The target is a DUF1232 domain-containing protein from a Marinimicrobia bacterium.

Target sequence: MNIQENIVTLTQEDKVKYQNQIHGFDLSKKTELMKSVPEKLNGLIQKDTLNSIQVQLINDLVQLYKLLEDNPNMDEEIQKKILFALDYFSNVDDEIPDTIPVFGLLDDLAVIKWIVKGLKGTLQKKVLS

Starting minibinder sequence: MSEIFEEAIAELLKGIKENPENPEEAFNDIIEKVKKEAGDEDWEEVVDQLLFLFDFLMKVFKN

Co-folded model of the target and the binder:
């Protein structure tokens, strides 16, 4: 019996679209995002119960935030990838108010995990290794 | 192994919220569980990731 693991995945078209948005990301937003993201993460952390999707989001976002905080002079394209993911997350609480909040977070998790996976490969070869 | 890691994160967050006076106790309890349940090879990486998360949480909750 096969085990299927098929929650949410990004298409190649989605990845190309997001890569273009990352490349054009406005680095001047960095200071504002680094102030607001911990507050939004704390709001998520303080919920009475956390499901598996929320736990994974918290972990991935904390890793991205700390990487940016600890490495302020890293390559600008890498910074744009991290900032894109943080910005994507920061919009989630305002846009998904109602009926199926779990599915809204699935889209966020897919984008953020894709960025985390791409950064581990790139950073280990150039910056973090 | 990812189920053990997800459960450890959830238990850490819950333990800190339930006993904010002694968050280190919640952390140490979770580390002991991970060492017993994760087997020998991968628990060190899981512990490093939990420590990373714990450090962030202490900054957020203490300030």
């Amino acid at each position: 019996m096969n085990i299927q693991e098929n929650i949410v995945t990004l298409t190649q078209e989605d990845k190309v679209k997001y890569q273009n948005q990352i490349h054009g990301f406005d680095l001047s937003k960095k200071t504002e995002l680094m102030k607001s993201v911990p507050e939004k993460l704390n709001g998520l952390i303080q919920k009475d119960t956390l499901n598996s999707i929320q736990v994974q989001l918290i972990n991935d976002l904390v890793q991205l935030y700390k990487l940016l905080e600890d490495n302020p002079n890293m390559d600008e394209e890498i910074q744009k990838k991290i900032l894109f993911a943080l910005d994507y997350f920061s919009n989630v609480d305002d846009e998904i108010p109602d009926t199926i909040p779990v599915f809204g977070l699935l889209d966020d998790l897919a984008v953020i995990k894709w960025i985390v996976k791409g950064l581990k490969g790139t950073l280990q070869k150039k910056v973090l290794s | 192994m990812s189920e053990i890691f997800e459960e450890a994160i959830a238990e850490l967050l819950k333990g800190i919220k339930e006993n904010p006076e002694n968050p280190e106790e919640a952390f140490n309890d979770i580390i002991e569980k991970v060492k017993k349940e994760a087997g020998d090879e991968d628990w060190e990486e899981v512990v490093d990731q939990l420590l990373f998360l714990f450090d962030f949480l202490m900054k957020v909750f203490k300030n």

Every structure and every statement about binding here comes from computation, not from experiment.

What happens when the starting binder takes the mutation F56→W?

Predicted affinity falls. Binder F56, on helix 3, nestles against target P38, L41, V62 and Y65, a largely nonpolar patch that suits a phenyl ring. Tryptophan may be too bulky there, though the variant cannot be placed reliably enough to tell. The starting design remains the parent, the best so far and the base for the next variant.

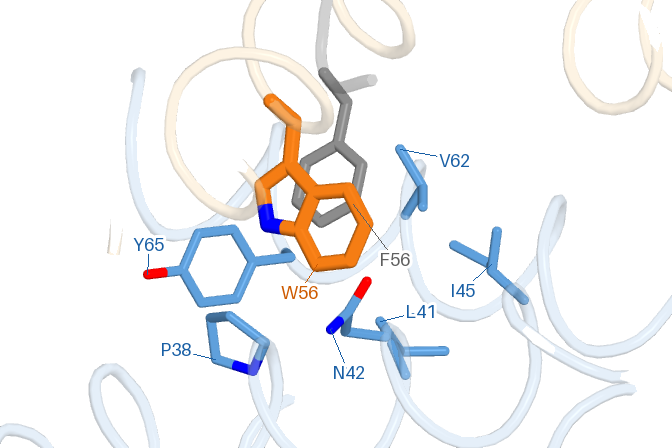
F56→W is shown with the old side chain in gray, the new one in orange, and target P38, L41, N42, I45, V62 and Y65 in blue. Only one of the repeated predictions is pictured each time, with dashes for its possible hydrogen bonds; the text follows the consensus of the predictions, so the two can differ.

How does the binder fare with F5→S/K17→D/F52→Y?

The combination is predicted to destabilize the complex and is dropped. In the parent, F5 rests on target N59, K17 hydrogen-bonds to the backbone of target I45 and K47, and F52 lies against target V62, Q63 and K66. Aspartate cannot donate hydrogen bonds as lysine does, but with simultaneous changes and an uncertain pose, no single mutation can be blamed.

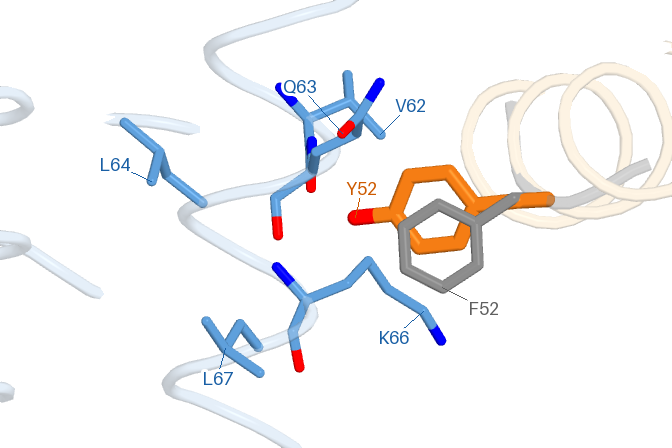
F52→Y is overlaid on the parent's pose near target V62, Q63 and K66.

What does I9→R/K17→N/L53→I do?

It is predicted to weaken binding, so the parent stays. Binder I9 on helix 1 normally meets target V55 and N59, and L53 on helix 3 meets target V62. The variant puts a charge beside a valine, shortens the hydrogen-bond donor at 17 and moves the branch point at 53. Any of these could matter, and no dependable pose separates them.

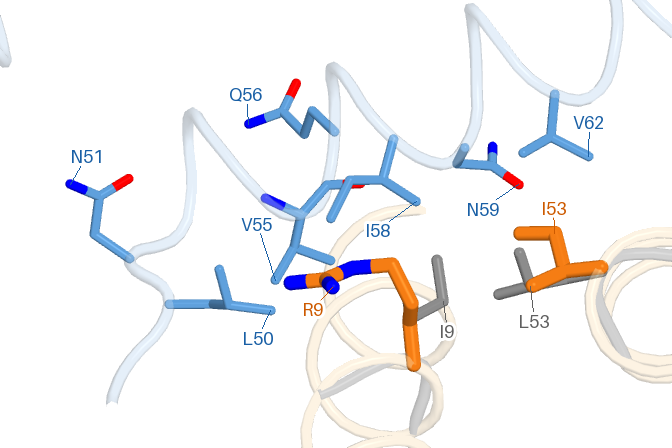
I9→R and L53→I are superimposed on the parent's pose, with target V55, N59 and V62 among the residues drawn.

And L53→M/V60→E/F61→A, all on helix 3?

Predicted affinity decreases, and the variant is set aside. The parent's L53, V60 and F61 cover target V62, N42 and the I45/Q46 pair, respectively. Adding a charge and removing a ring plausibly erodes this nonpolar face, although the new contacts are unresolved.

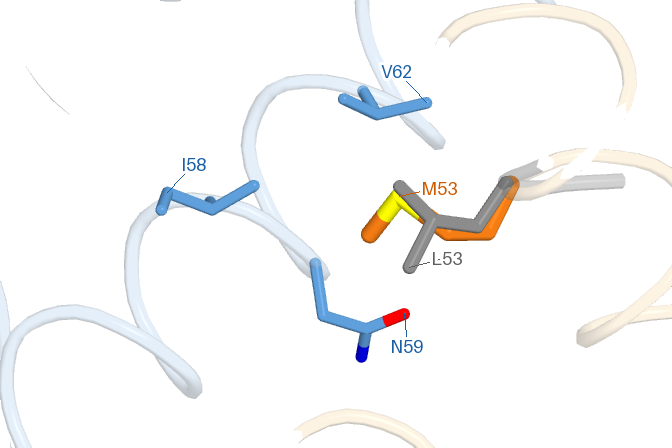
L53→M appears beside target I58, N59 and V62.

What is the effect of D55→E?

Predicted affinity is essentially unchanged, and the parent keeps its aspartate. Binder D55 forms a salt bridge with target K66. Glutamate preserves the negative charge on a longer arm and might do the same job, but the modelled pose is too doubtful to confirm it.

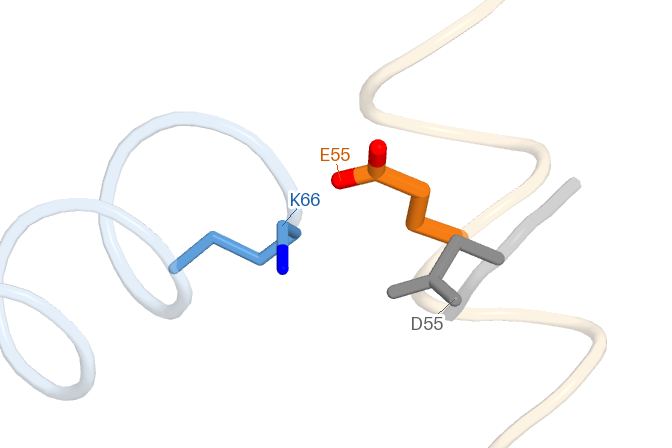
D55→E is drawn with target K66.

What about D55→W at the same position?

This mutation is computed to be unfavorable and is not kept. Tryptophan cannot form the salt bridge to target K66, and where its ring settles is unclear. Taken with the glutamate result, this suggests that binder position 55 benefits from a negative charge.

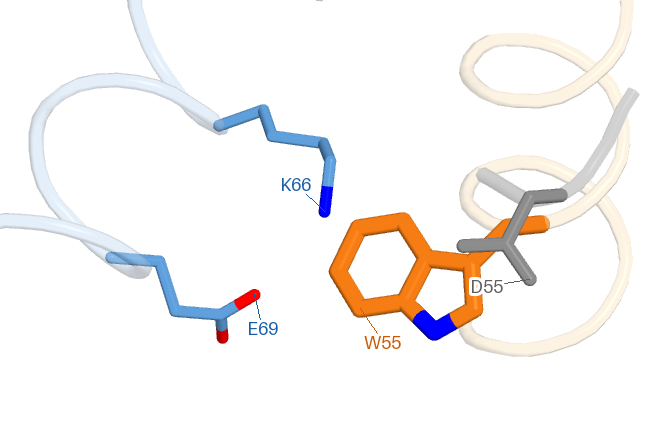
D55→W is seen alongside target K66 and E69.

Where does E6→Q/K17→E/F56→H leave the design?

Predicted affinity drops, leaving the parent in place. Binder E6 hydrogen-bonds to target S52 and Q56, which glutamine could in principle still do. The other mutations reverse the charge at 17 and put a smaller, polar ring into the nonpolar patch around target V62. Both look costly, but neither is isolated, and the variant has no trustworthy pose.

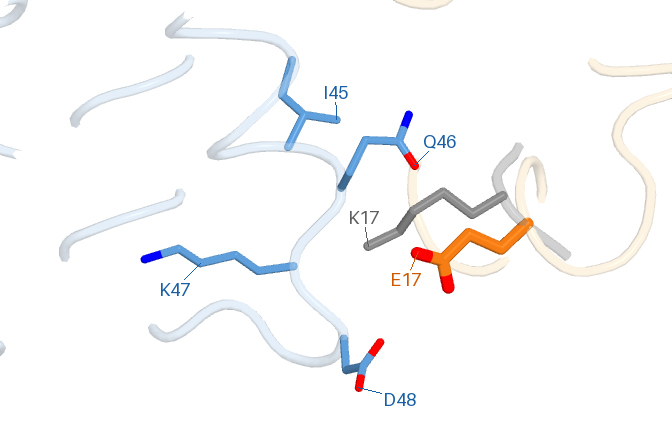
K17→E is laid onto the parent's pose next to target I45, Q46, K47 and D48.

How does L13→F/K17→Y/D55→A compare with the parent?

It is predicted to bind more weakly and is discarded. Binder L13, which contacts target L50, becomes bulkier, K17 loses the amino group that reaches the target backbone, and D55 loses the charge that pairs with target K66. Giving up those polar interactions is a possible cause, though the variant's placement is uncertain.

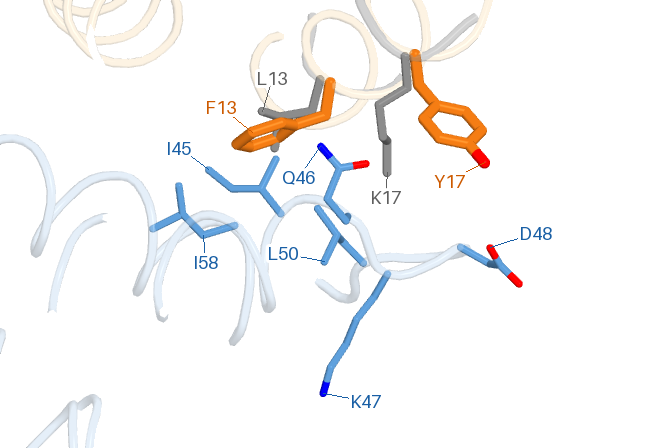
K17→Y and L13→F are overlaid on the parent's pose near target I45, Q46, K47, L50 and I58.

What comes of F56→M?

The mutation is predicted to destabilize the complex, so F56 stays. Methionine is hydrophobic, but it is flexible and lacks the flat face that phenylalanine presents to target P38, L41, V62 and Y65. No reliable pose emerges. Since tryptophan also fares poorly, shape probably matters here as well as hydrophobicity.

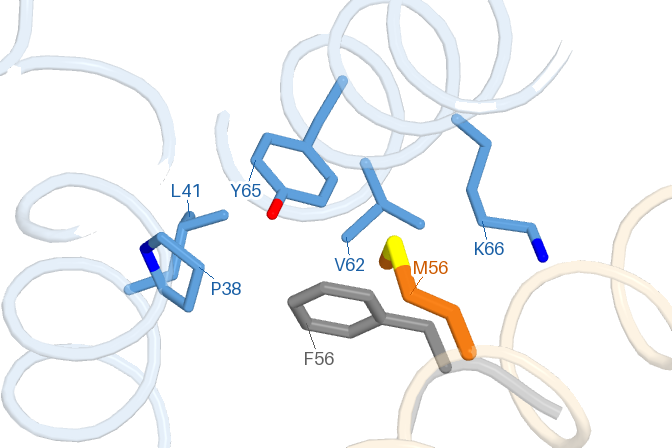
F56→M is placed on the parent's pose among target P38, L41, V62, Y65 and K66.

How does the design respond to F61→L?

Predicted affinity holds about level, and the parent is retained. Binder F61 leans on target I45 and Q46, whereas leucine only grazes target N42 and Q46. Losing that packing costs little, which suggests that this ring near the end of helix 3 matters less than F56.

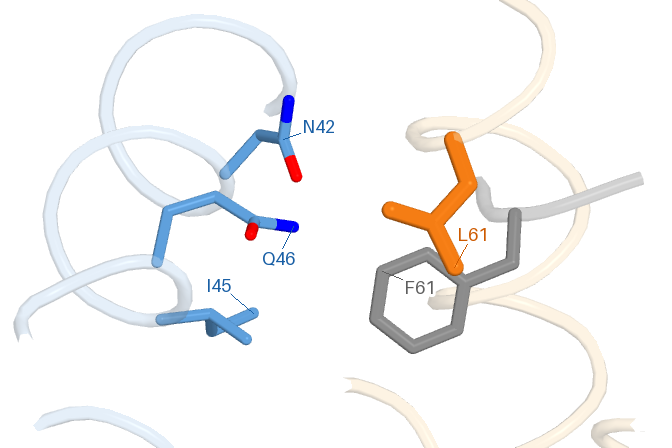
F61→L is shown with target N42, I45 and Q46.

What does K17→L do on its own?

It is predicted to weaken binding and is not adopted. Binder K17 lies along target Q46 and hydrogen-bonds to the backbone of target I45 and K47, where a helix ends and carbonyl oxygens are typically exposed. Leucine offers them no donor. Its pose is undetermined, but the result points to a need for lysine's long reach and charged tip, consistent with the earlier variants that replace it.

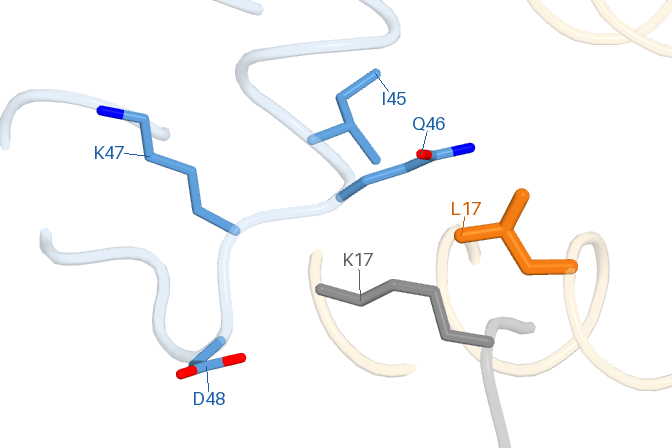
K17→L is pictured beside target I45, Q46, K47 and D48.

What follows from F52→N?

Predicted affinity rises sharply, and this variant becomes the parent. Binder F52 lay against target V62, Q63 and K66. The smaller asparagine keeps contact with K66 and hydrogen-bonds to Q63, so a compact amide appears to suit this partly polar surface better than a ring.

Contacts shift elsewhere too. Binder Q49 gains a hydrogen bond to target N59, L13 reaches target I58, and E6 settles against target S52. Meanwhile E6 lets go of target Q56, and F5 loses its packing on target N59. Part of the gain may therefore come from a reseating of the whole binder.

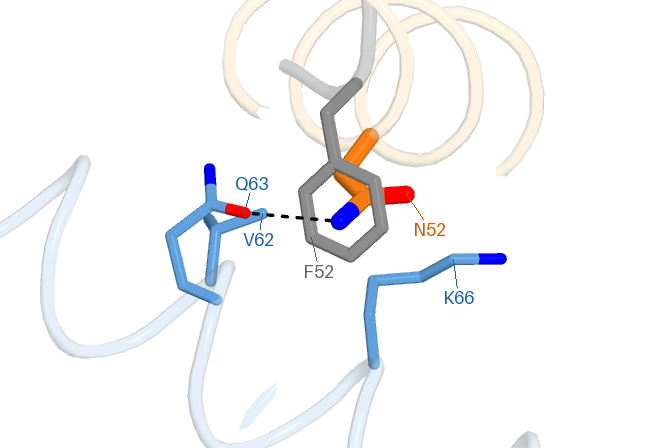
F52→N is drawn with target V62, Q63 and K66.

What does I9→V/K14→R/D42→E do to the new parent?

Predicted affinity hardly moves, and the mutations are not carried forward. Valine at binder position 9 touches target V55 and N59 just as isoleucine does. Binder positions 14, on helix 1, and 42, in a loop, have no lasting contact with the target before or after, which fits the neutral result.

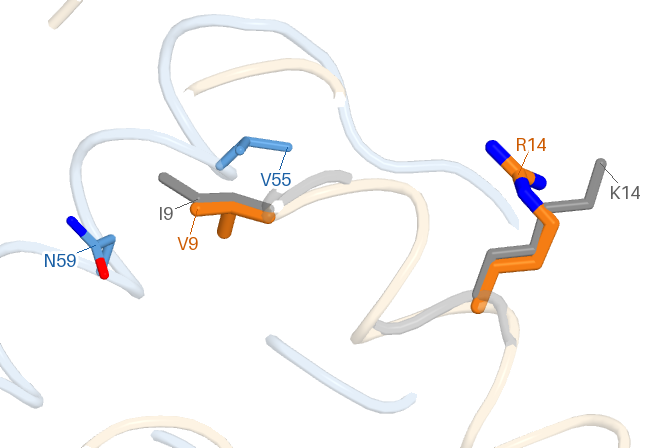
I9→V and K14→R are shown with target V55 and N59.

How does Q49→R turn out?

It is computed to be unfavorable, and the parent stands. Binder Q49, on helix 3, hydrogen-bonds to target N59, lies against target Q63 and also bonds to Q63 through its own backbone. Arginine keeps the Q63 contacts but loses the bond to N59. In this variant it finds no replacement partner, which may explain the loss.

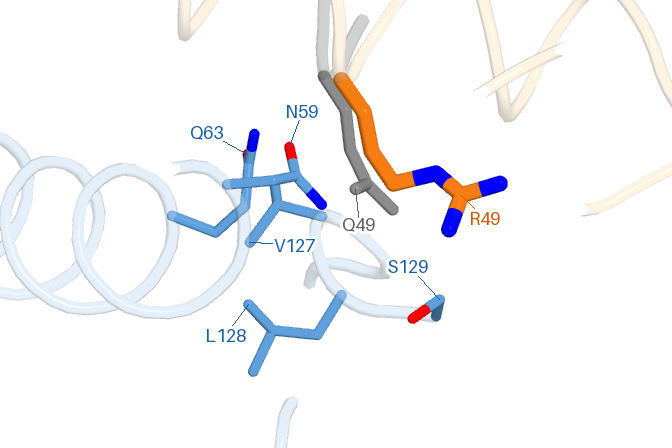
Q49→R appears with target N59, Q63, V127, L128 and S129.

What happens with I9→A/L13→I/Q49→R?

Predicted affinity decreases, so the variant is dropped. Binder R49 again lacks the bond to target N59, though it now forms a salt bridge with target D60. On helix 1, A9 loses target V55 and only skims N59, while I13 brushes target I45, L50 and I58, where leucine sat firmly against I45 and I58. Binder F5 and E6 regain their original contacts with target N59 and Q56, but F61 leaves target Q46. Thinner packing may contribute, although Q49→R is already unfavorable alone.

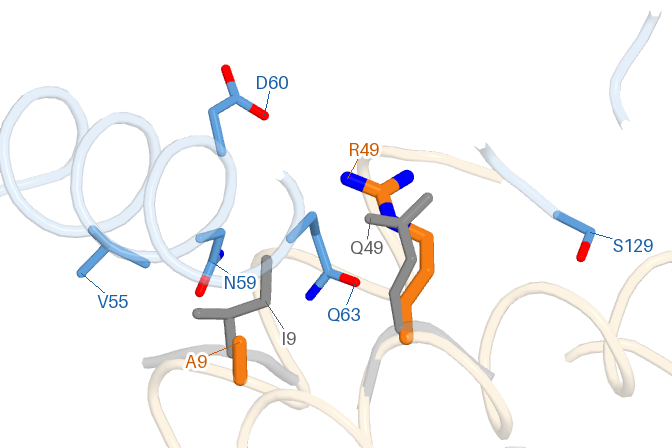
Q49→R and I9→A are drawn with target V55, N59, D60, Q63 and S129.

What is the result of F56→A?

The mutation is predicted to destabilize the complex and is rejected. Alanine cannot span the ring's site, and the binder shifts: A56 meets target V62, Q63 and K66, while V60 moves onto target P38 and L41. Binder F5 returns to target N59, but Q49 loses its hold on target N59 and Q63. F56 thus seems both to fill its patch and to keep helix 3 in register.

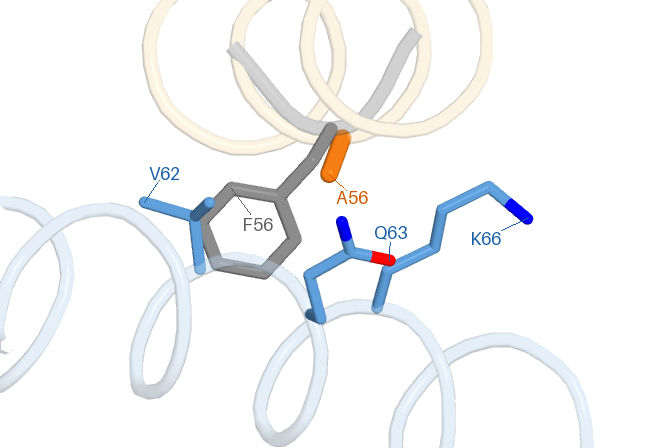
F56→A is shown near target V62, Q63 and K66, with the old binder laid onto the new pose.

How does E6→V fare?

Predicted affinity stays roughly the same, and E6 is kept. The glutamate touches and hydrogen-bonds to target S52. Valine gives up that bond but makes contact with target S52, V55 and Q56, so broader packing may offset the lost polar interaction.

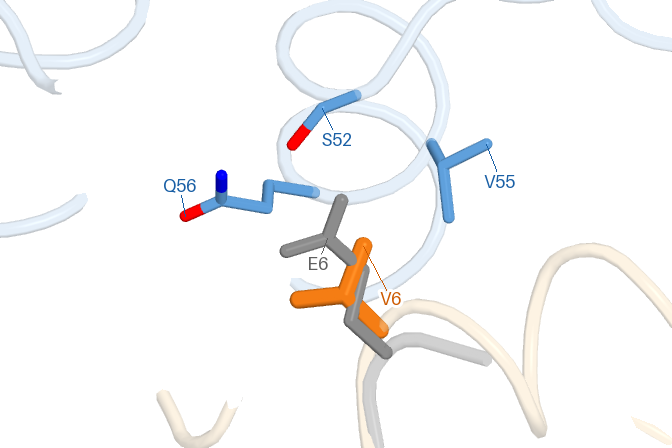
E6→V is seen with target S52, V55 and Q56.

What does M1→S/F5→E/Q49→R do?

The combination is predicted to strengthen binding and becomes the parent. Binder S1 gives up methionine's contact with target Q56. E5 only lightly touches target N59, as F5 did, and also grazes target S129. Binder R49 keeps its Q63 contacts and trades the bond to N59 for the target's C-terminal tail, lying along V127, L128 and S129 and hydrogen-bonding to the backbone of K126. Binder E45 also comes to rest on target K126.

Engaging the tail is a plausible source of the gain. Yet Q49→R alone is unfavorable, so any benefit from arginine seems to depend on its companions, whose separate roles are unknown.

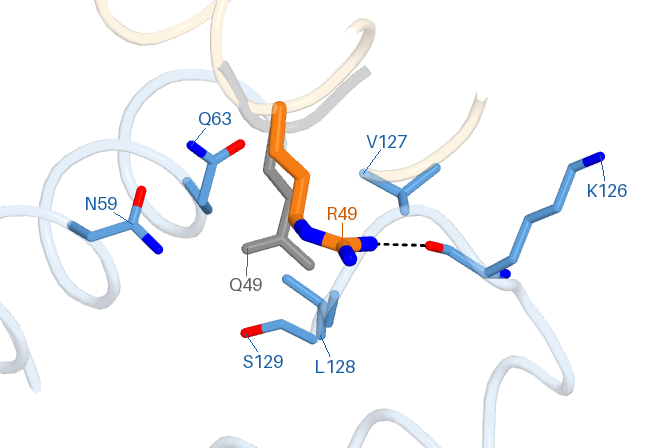
Q49→R is shown with target N59, Q63, K126, V127, L128 and S129.

Which design is best overall?

It is the one carrying M1→S/F5→E/Q49→R/F52→N, with a confidently modelled interface and a predicted affinity far above that of the start.

Final sequence: SSEIEEEAIAELLKGIKENPENPEEAFNDIIEKVKKEAGDEDWEEVVDRLLNLFDFLMKVFKN

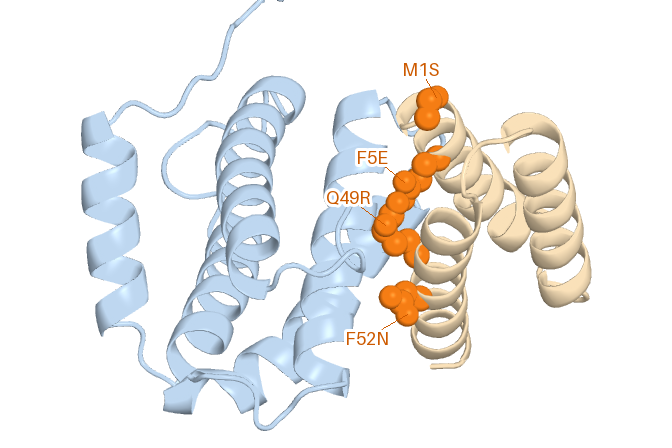
The whole final complex has the target in pale blue, the binder in pale orange, and the side chains that differ from the start as orange spheres.

What does this target want from a binder?

The predictions favor a nonpolar core with well-placed polar groups around it. At its center is binder F56, against target P38, L41, V62 and Y65, supported by L53, L57, V60 and F61, of which F61 tolerates leucine. On helix 1, I9 and L13 cover target V55, I45, L50 and I58. Valine appears adequate at 9, and position 6 accepts glutamate or valine.

Around that core, the predictions favor lysine at binder position 17 for the backbone of target I45 and K47, and above all asparagine in place of phenylalanine at 52, facing target Q63. An acidic residue at 55, near target K66, is preferred in the starting design, and binder K59 pairs with target E69, though it is never varied. Position 49 can use glutamine to bond with target N59, or arginine to reach the target's tail when accompanied by S1 and E5.

The predictions argue against replacing F56 with a larger, smaller or more flexible side chain, removing the lysine at 17, putting tryptophan at 55, or introducing R49 alone.